A nanobody against a Bacteroidales nucleotidyl transferase domain

The target was a polymerase nucleotidyl transferase domain-containing protein from Bacteroidales, possibly represented by a single domain. The binder was a 122-residue nanobody.

Target sequence: MMKTKNEYIADVRQFKERFASKYGIRSIGIFGSVARGEHRLDSDLDVFVELEEADPFTMFDIREALESLCGCKVDLLRLRKGLRDLLLKRIEQDGIYI

Starting nanobody: EVQVVESGGGLVQPGGSLRLSCAASGFSLARPYTLIGWYRQAPGNQHERVAIIDDDGNTYYPDSVKGRFTISRDNAKNTGYLQMNSLKSEDTAVYYCATNSSDYYTYRWLYWGQGTQVTVSS

Structure prediction before any mutation:
């Protein structure tokens, strides 16, 4: 049974509540097909995060933990200076901060 | 075809130094969001994180190597490096280089080298 958009939001909210302090997460949200309600059974979950410190191994840990909680592949994006304009625009257009 | 190949391993005495290289081919390390990581594995152990550098120059080292090892990248030579100083017997392992594709929001290692042996022995 495919998870709905709201079920994914609930999963990411649970992740944030449990782990934001551990990983230094300043903000987290979803974007892409799940955020638009257009996802399919095989869709990845697109997640964006803002971190207090830019630790690249922390990003790997966040992705693994999100995949375990959400039960699907997660494509994880760190918000940062120099992010390509196309990605910023997609987050501005369909991003959901959680 | 994307490949990374390690070189520079060898036998060294405690307190010595080695510089490992990670030569990339089939893509450019200069692409945004490209990561280079180093891992190591001693016999009977799981892979251990050694160092990582992202395209912004952010790095991380576990306490076991911090202050002794330095990761760097030379995008013009399409090569990453691991400078290992003050080597100890517990640094003995096969060292692996890893990189992602140019896919900038996976945070997965997609390409691994074959490994290069580092042996620290008196």
């Amino acid at each position: 049974m495919m998870k709905t958009k709201n079920e994914y939001i609930a999963d990411v909210r649970q992740f944030k509540e449990r782990f934001a302090s551990k990983y230094g997460i300043r903000s987290i949200g979803i974007f892409g097909s799940v955020a638009r309600g257009e996802h399919r059974l095989d869709s990845d979950l697109d997640v964006f995060v803002e971190l207090e410190e830019a630790d690249p191994f922390t990003m790997f840990d966040i992705r693994e933990a999100l995949e375990s909680l959400c039960g699907c592949k997660v494509d994880l994006l760190r918000l940062r200076k120099g992010l390509r304009d196309l990605l910023l625009k997609r987050i501005e257009q369909d991003g959901i901060y959680i | 075809e994307v490949q990374v190949v390690e070189s520079g391993g060898g036998l060294v005495q405690p307190g010595g130094s080695l510089r490992l290289s990670c030569a990339a081919s089939g893509f450019s390390l200069a692409r945004p969001y490209t990561l280079i990581g180093w891992y190591r594995q001693a016999p009977g152990n799981q892979h251990e994180r050694v160092a990582i550098i992202d395209d912004d120059g952010n790095t991380y080292y576990p306490d076991s190597v911090k202050g002794r090892f330095t990761i760097s990248r030379d995008n013009a030579k399409n090569t990453g490096y691991l400078q290992m100083n003050s080597l100890k017997s517990e640094d003995t392992a096969v060292y692996y280089c890893a990189t992602n594709s140019s896919d900038y929001y996976t945070y997965r290692w997609l390409y691994w080298g074959q490994g290069t042996q580092v042996t620290v022995s008196s």

The target's site centred on a hydrophobic helical patch of Pro56, Phe57, Met59 and Phe60. It also included charged helical residues (Asp61, Arg63, Glu67), a strand from Val74 to Arg78, and a loop bearing Arg80 and Arg84. Numbering is sequential along each chain and follows no antibody scheme.

All structures and effects on binding were computed, not measured. Each candidate carried one mutation of the reference, the best design up to that point, initially the starting nanobody.

1. The first candidate had glutamate in place of Thr106, a CDR3 residue whose backbone hydrogen-bonded to target Arg63. Compared with the reference, it showed essentially no change in predicted affinity and was set aside. The glutamate lost that bond and lay near the like charge of target Asp75, costs that new packing elsewhere may have offset.

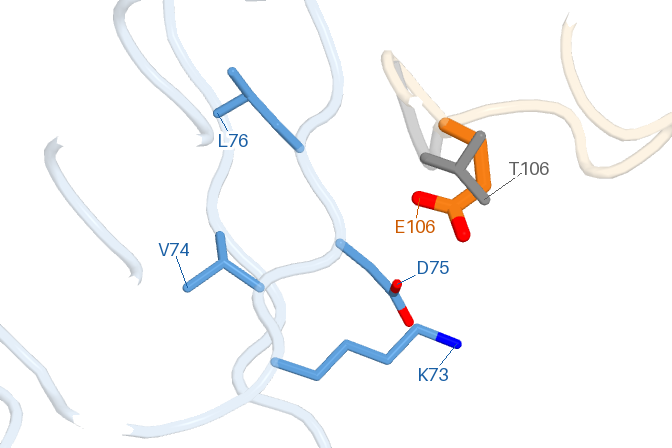
Glutamate (orange) in place of Thr106 (gray), with target Lys73, Val74, Asp75 and Leu76 (blue). In every panel, a dashed line is a polar contact in that particular model; the text counts only contacts that most of the models share.

2. Tryptophan was put in place of Tyr60, which rested against target Asp55 and Phe57 from CDR2. Predicted affinity was maintained, and the reference stood. The indole met the same two residues, suggesting that a larger ring had little to add.

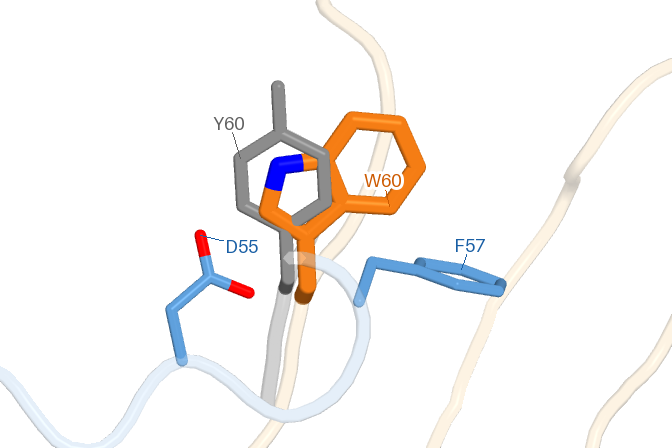
Tryptophan in place of Tyr60, with target Asp55 and Phe57.

3. Aspartate in place of Tyr33 removed a CDR1 ring that lay against target Arg80, Leu83 and Leu87. The prediction was that binding would stay about the same, and the mutation was not kept. The aspartate formed a salt bridge with target Arg80, which plausibly compensated for the lost packing.

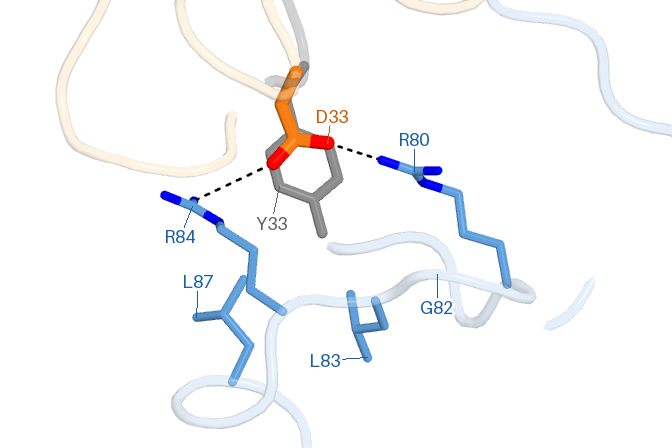
Aspartate in place of Tyr33, with target Arg80, Leu83, Arg84 and Leu87.

4. Valine in place of Ile52 shortened a CDR2 side chain touching target Pro56, Phe57 and Phe60. Modelled binding was left essentially unchanged, and isoleucine stayed. Valine still reached the first two but not target Phe60, so that particular contact appeared dispensable.

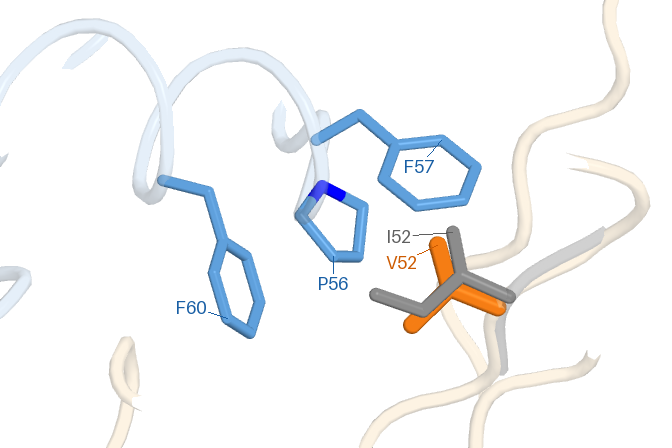
Valine in place of Ile52, with target Pro56, Phe57 and Phe60.

5. In CDR1, tyrosine was tried in place of Pro32, which had no persistent contact with the target. The candidate showed about the same computed affinity as the reference and was not retained. The ring leaned on target Arg84, a contact perhaps too peripheral to matter.

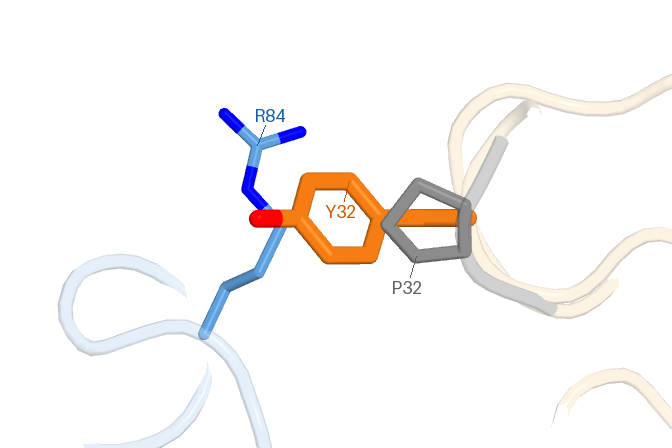
Tyrosine in place of Pro32, with target Arg84.

6. Proline was put in place of Trp109, a CDR3 residue lying against target Phe60. Predicted affinity decreased sharply, and tryptophan was kept. Proline still touched that ring, but contacts shifted elsewhere, with binder Tyr33 and Asp55 both losing target Arg80. Its constrained backbone and smaller bulk may have reshaped CDR3 and altered how the nanobody sat.

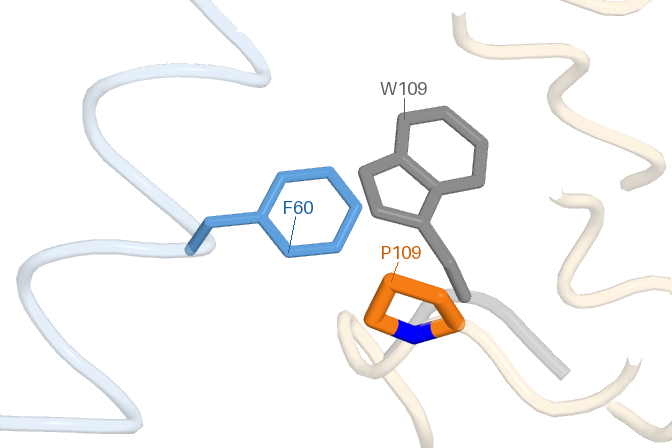
Proline in place of Trp109, with target Phe60.

7. Valine in place of Tyr60 removed the binder ring that contacted target Asp55 and Phe57. Binding was predicted to improve, and this candidate became the reference. Valine settled against target Pro56 and Phe57, while binder Asp54 gained a salt bridge to target Arg78 and binder Tyr33 gained packing with target Arg84 and a hydrogen bond to its backbone. The compact side chain probably allowed a better fit across the site.

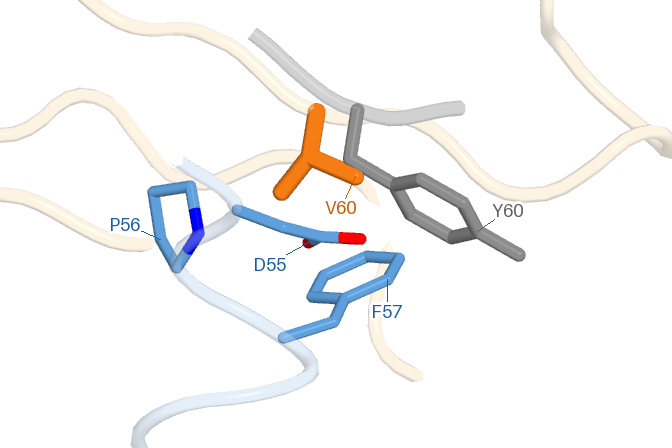
Valine in place of Tyr60, with target Asp55, Pro56 and Phe57.

8. Isoleucine was tried in place of Tyr107, a CDR3 residue that contacted target Met59, Phe60 and Leu76 and hydrogen-bonded through its backbone to target Arg63. Modelled binding was greatly weakened, and the mutation was dropped. Isoleucine kept all these partners, and only the contact of binder Asp54 with target Pro56 disappeared. The contacts thus explained little, although a broad ring may have filled the space better.

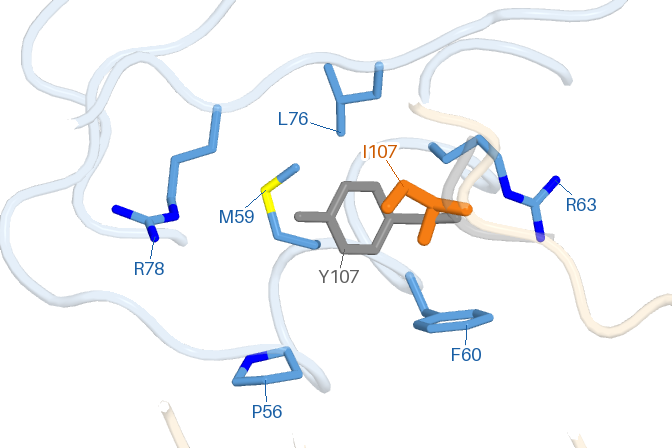
Isoleucine in place of Tyr107, with target Met59, Phe60, Arg63 and Leu76.

9. Asparagine in place of the binder's Asp55 neutralised a CDR2 residue salt-bridged to target Arg80. Relative to the reference, the candidate showed a loss of predicted affinity and was discarded. Asparagine found no lasting partner, binder Asp54 lost its bridge to target Arg78, and binder Tyr33 lost part of its hold on the target loop. The charge seemed to steady neighbouring contacts as well as its own.

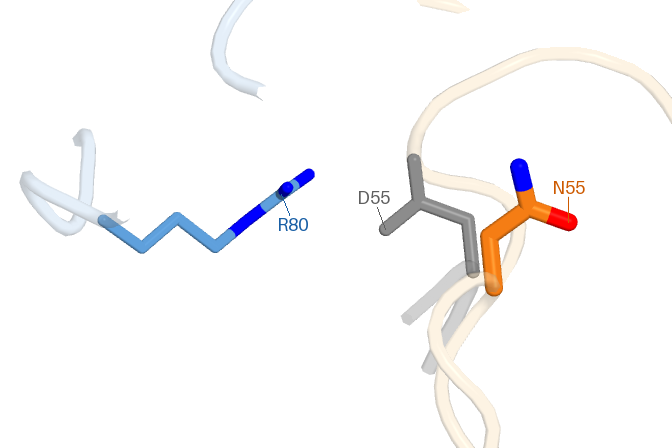
Asparagine in place of binder Asp55, with target Arg80.

10. Phenylalanine was put in place of Tyr61, a CDR2 residue that only grazed target Phe57. Computed affinity was maintained, and the reference did not change. The new ring made equally marginal contact, so the hydroxyl apparently contributed little.

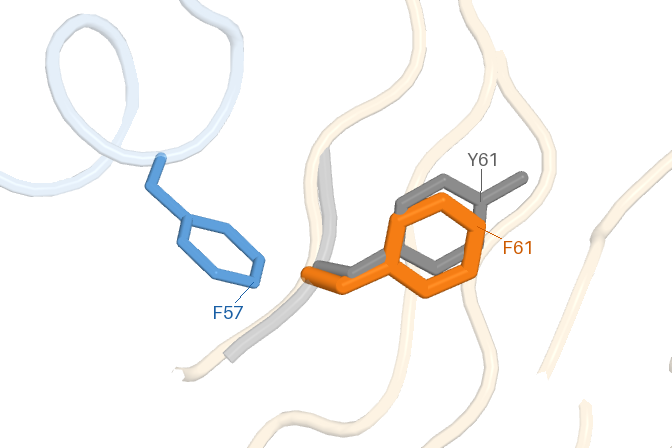
Phenylalanine in place of Tyr61, with target Phe57.

11. Phenylalanine in place of Trp109 offered a smaller CDR3 ring where the indole had met target Phe60. Binding was expected to stay about the same, and tryptophan remained. Phenylalanine preserved the contact without the rearrangement seen with proline, suggesting that either aromatic residue could serve here.

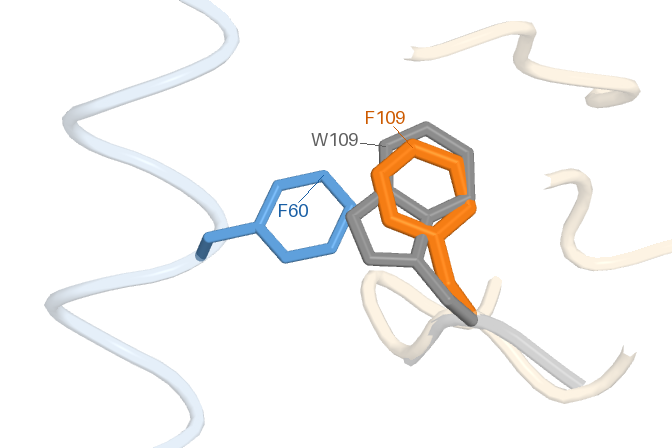
Phenylalanine in place of Trp109, with target Phe60.

12. Isoleucine in place of Val60 added one carbon to the binder side chain resting on target Pro56 and Phe57. Predicted binding was severely weakened, and valine was retained. Isoleucine touched the same pair, but binder Asp54 and Asn58 both lost target Pro56. Size alone was an unlikely cause, since tryptophan had matched tyrosine; the longer branched shape may have wedged CDR2 away in a manner that flat rings did not.

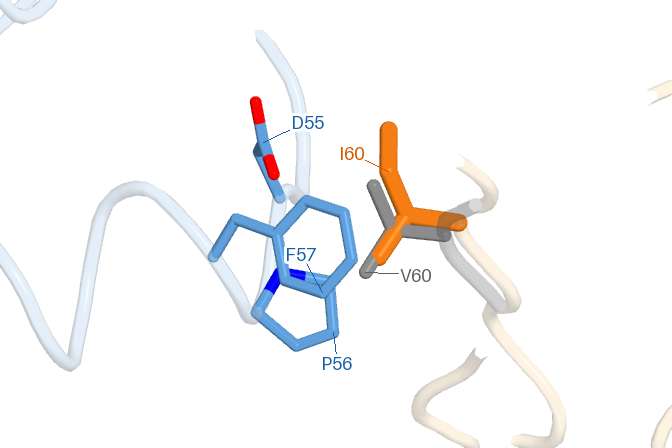
Isoleucine in place of Val60, with target Asp55, Pro56 and Phe57.

13. Leucine in place of Ile52 moved the branch point of a binder side chain contacting target Pro56, Phe57 and Phe60. The candidate showed a large loss of computed affinity and was rejected. Leucine reached all three, yet binder Asn58 and Pro62 lost target Pro56 and Phe57, respectively, and binder Tyr33 lost its hydrogen bond to target Arg84. Given the earlier tolerance of valine, branching next to the backbone probably suited this position.

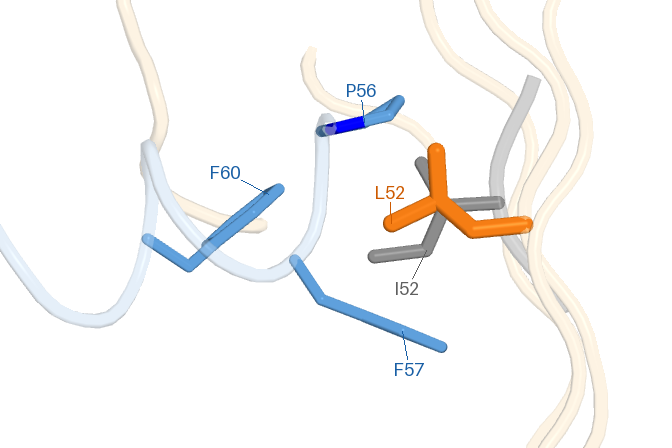
Leucine in place of Ile52, with target Pro56, Phe57 and Phe60.

14. Lysine was tried in place of Arg108 in CDR3. The arginine lay against target Arg63 despite their like charges, formed salt bridges with target Glu67 and Asp75, and hydrogen-bonded to the backbone of target Val74. Predicted affinity decreased, and arginine stayed. Lysine kept only the packing against target Arg63, presumably because a single amine could not span the partners of a broad guanidinium group.

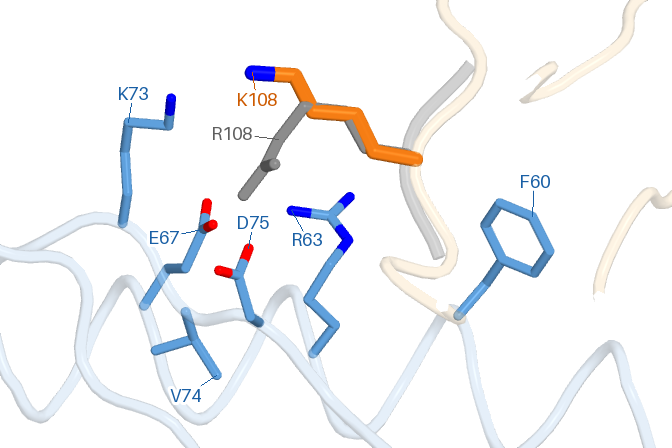
Lysine in place of Arg108, with target Arg63, Glu67, Val74 and Asp75.

15. Leucine was put in place of Asp54, a CDR2 residue that touched target Pro56 and paired with target Arg78. Binding was predicted to weaken greatly, and the mutation was abandoned. Leucine kept the proline contact but forfeited the salt bridge, and CDR1 lost contacts with target Leu83 and Arg84. Hydrophobic bulk appeared a poor substitute for a carboxylate beside this arginine.

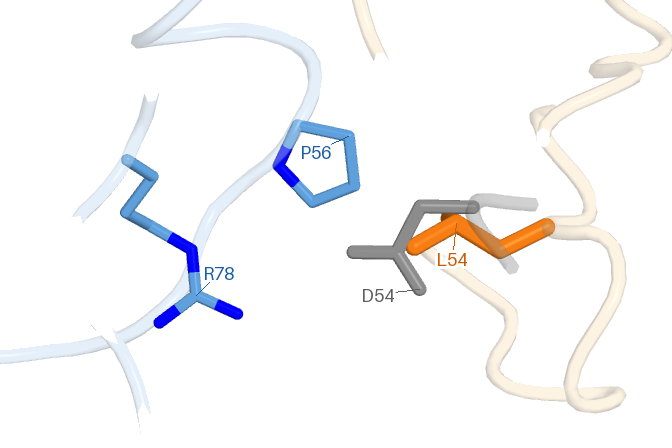
Leucine in place of Asp54, with target Pro56 and Arg78.

16. Tyrosine in place of Asp56 removed a CDR2 carboxylate that bridged to target Arg78 and lay against target Arg80. Modelled binding was much weakened, and the reference stood. Tyrosine still lay against target Arg80 and hydrogen-bonded to it and to the backbone of target Lys81. However, target Arg78 lost its bridges to both binder positions 54 and 56, which likely outweighed the new bonds.

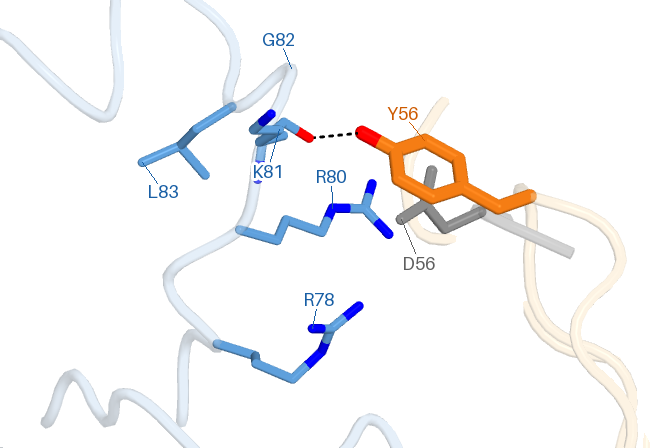
Tyrosine in place of Asp56, with target Arg78, Arg80 and Lys81.

17. Tryptophan was tried in place of Tyr105, a CDR3 residue that contacted target Phe31, Asp46, Asp75, Leu76, Leu77 and Leu87 and hydrogen-bonded to that Asp46. The candidate showed no appreciable change in predicted affinity and was not adopted. Tryptophan lost target Asp46 but kept the other packing and made a backbone-to-backbone hydrogen bond with target Leu76. Aromatic coverage may have mattered more than the hydroxyl.

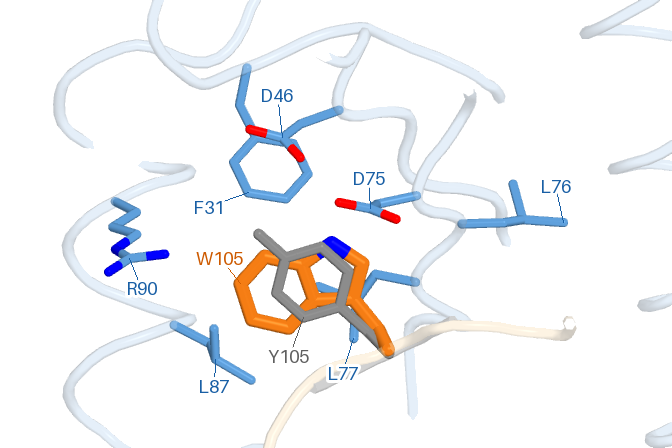
Tryptophan in place of Tyr105, with target Phe31, Asp46, Asp75, Leu76, Leu77 and Leu87.

18. Threonine in place of Val60 exchanged a methyl for a hydroxyl where the binder met target Pro56 and Phe57. Predicted affinity increased, and the candidate became the reference. Threonine lay against target Asp55 and Phe57, hydrogen-bonding to the former and to the backbone of the latter. It probably preserved valine's compact fit while satisfying polar groups at the start of the target helix.

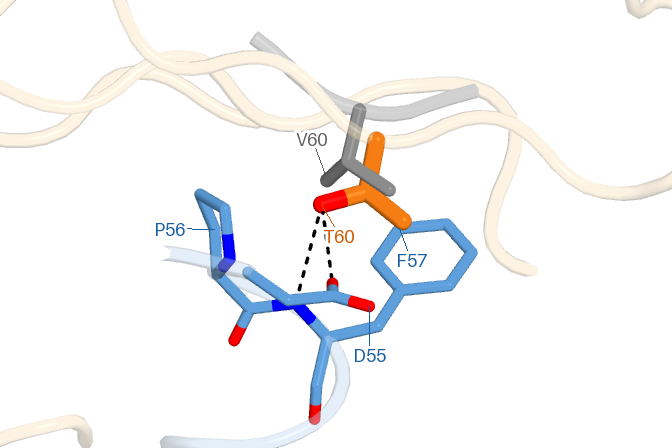
Threonine in place of Val60, with target Asp55, Pro56 and Phe57.

19. Phenylalanine was put in place of Tyr104, a CDR3 residue without a consistent target partner. Binding was expected to stay about the same, and tyrosine was kept. Phenylalanine likewise made no lasting contact, and renewed packing of binder Tyr105 against target Leu76 apparently added little.

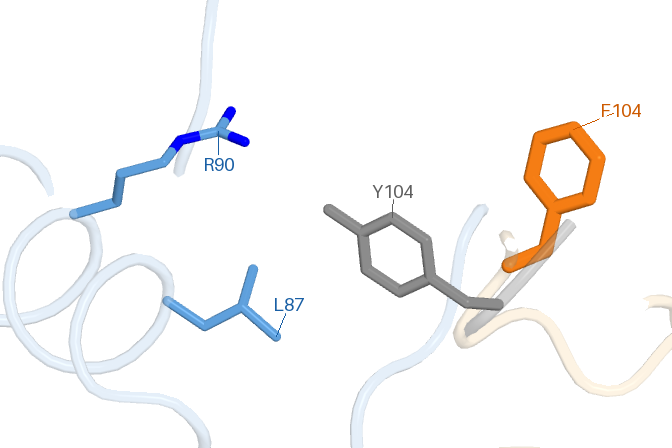
Phenylalanine in place of Tyr104, with target Leu87 and Arg90.

The best design overall was candidate 18, whose predicted binding was far better than that of the starting nanobody. Its only difference was threonine in place of Tyr60, reached by way of valine.

Final nanobody: EVQVVESGGGLVQPGGSLRLSCAASGFSLARPYTLIGWYRQAPGNQHERVAIIDDDGNTTYPDSVKGRFTISRDNAKNTGYLQMNSLKSEDTAVYYCATNSSDYYTYRWLYWGQGTQVTVSS

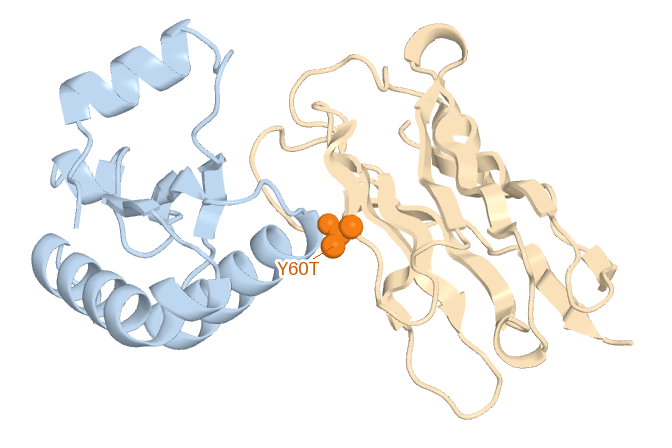
The final complex, with the target pale blue, the binder pale orange and the side chain of binder Thr60 as orange spheres.

Against target Pro56 and Phe57, the predictions favored closely fitted CDR2 side chains. Binder position 60 did best with threonine, compact and able to hydrogen-bond, and position 52 accepted isoleucine or valine. Opposite target Arg78 and Arg80, they favored keeping the binder's three aspartates at 54, 55 and 56.

In CDR3, the preferred residues were tyrosine or tryptophan at 105 along the target strand, tyrosine at 107 and tryptophan or phenylalanine at 109 against target Phe60, and arginine at 108 to reach target Glu67 and Asp75. Binder positions 32, 33, 61, 104 and 106 each tolerated the one mutation tried.

The predictions argued against neutralising the binder's acidic run, and against isoleucine at 107, lysine at 108 or proline at 109. They also strongly disfavored isoleucine at 60 and leucine at 52, seemingly conservative mutations that kept their own contacts while their neighbours lost theirs.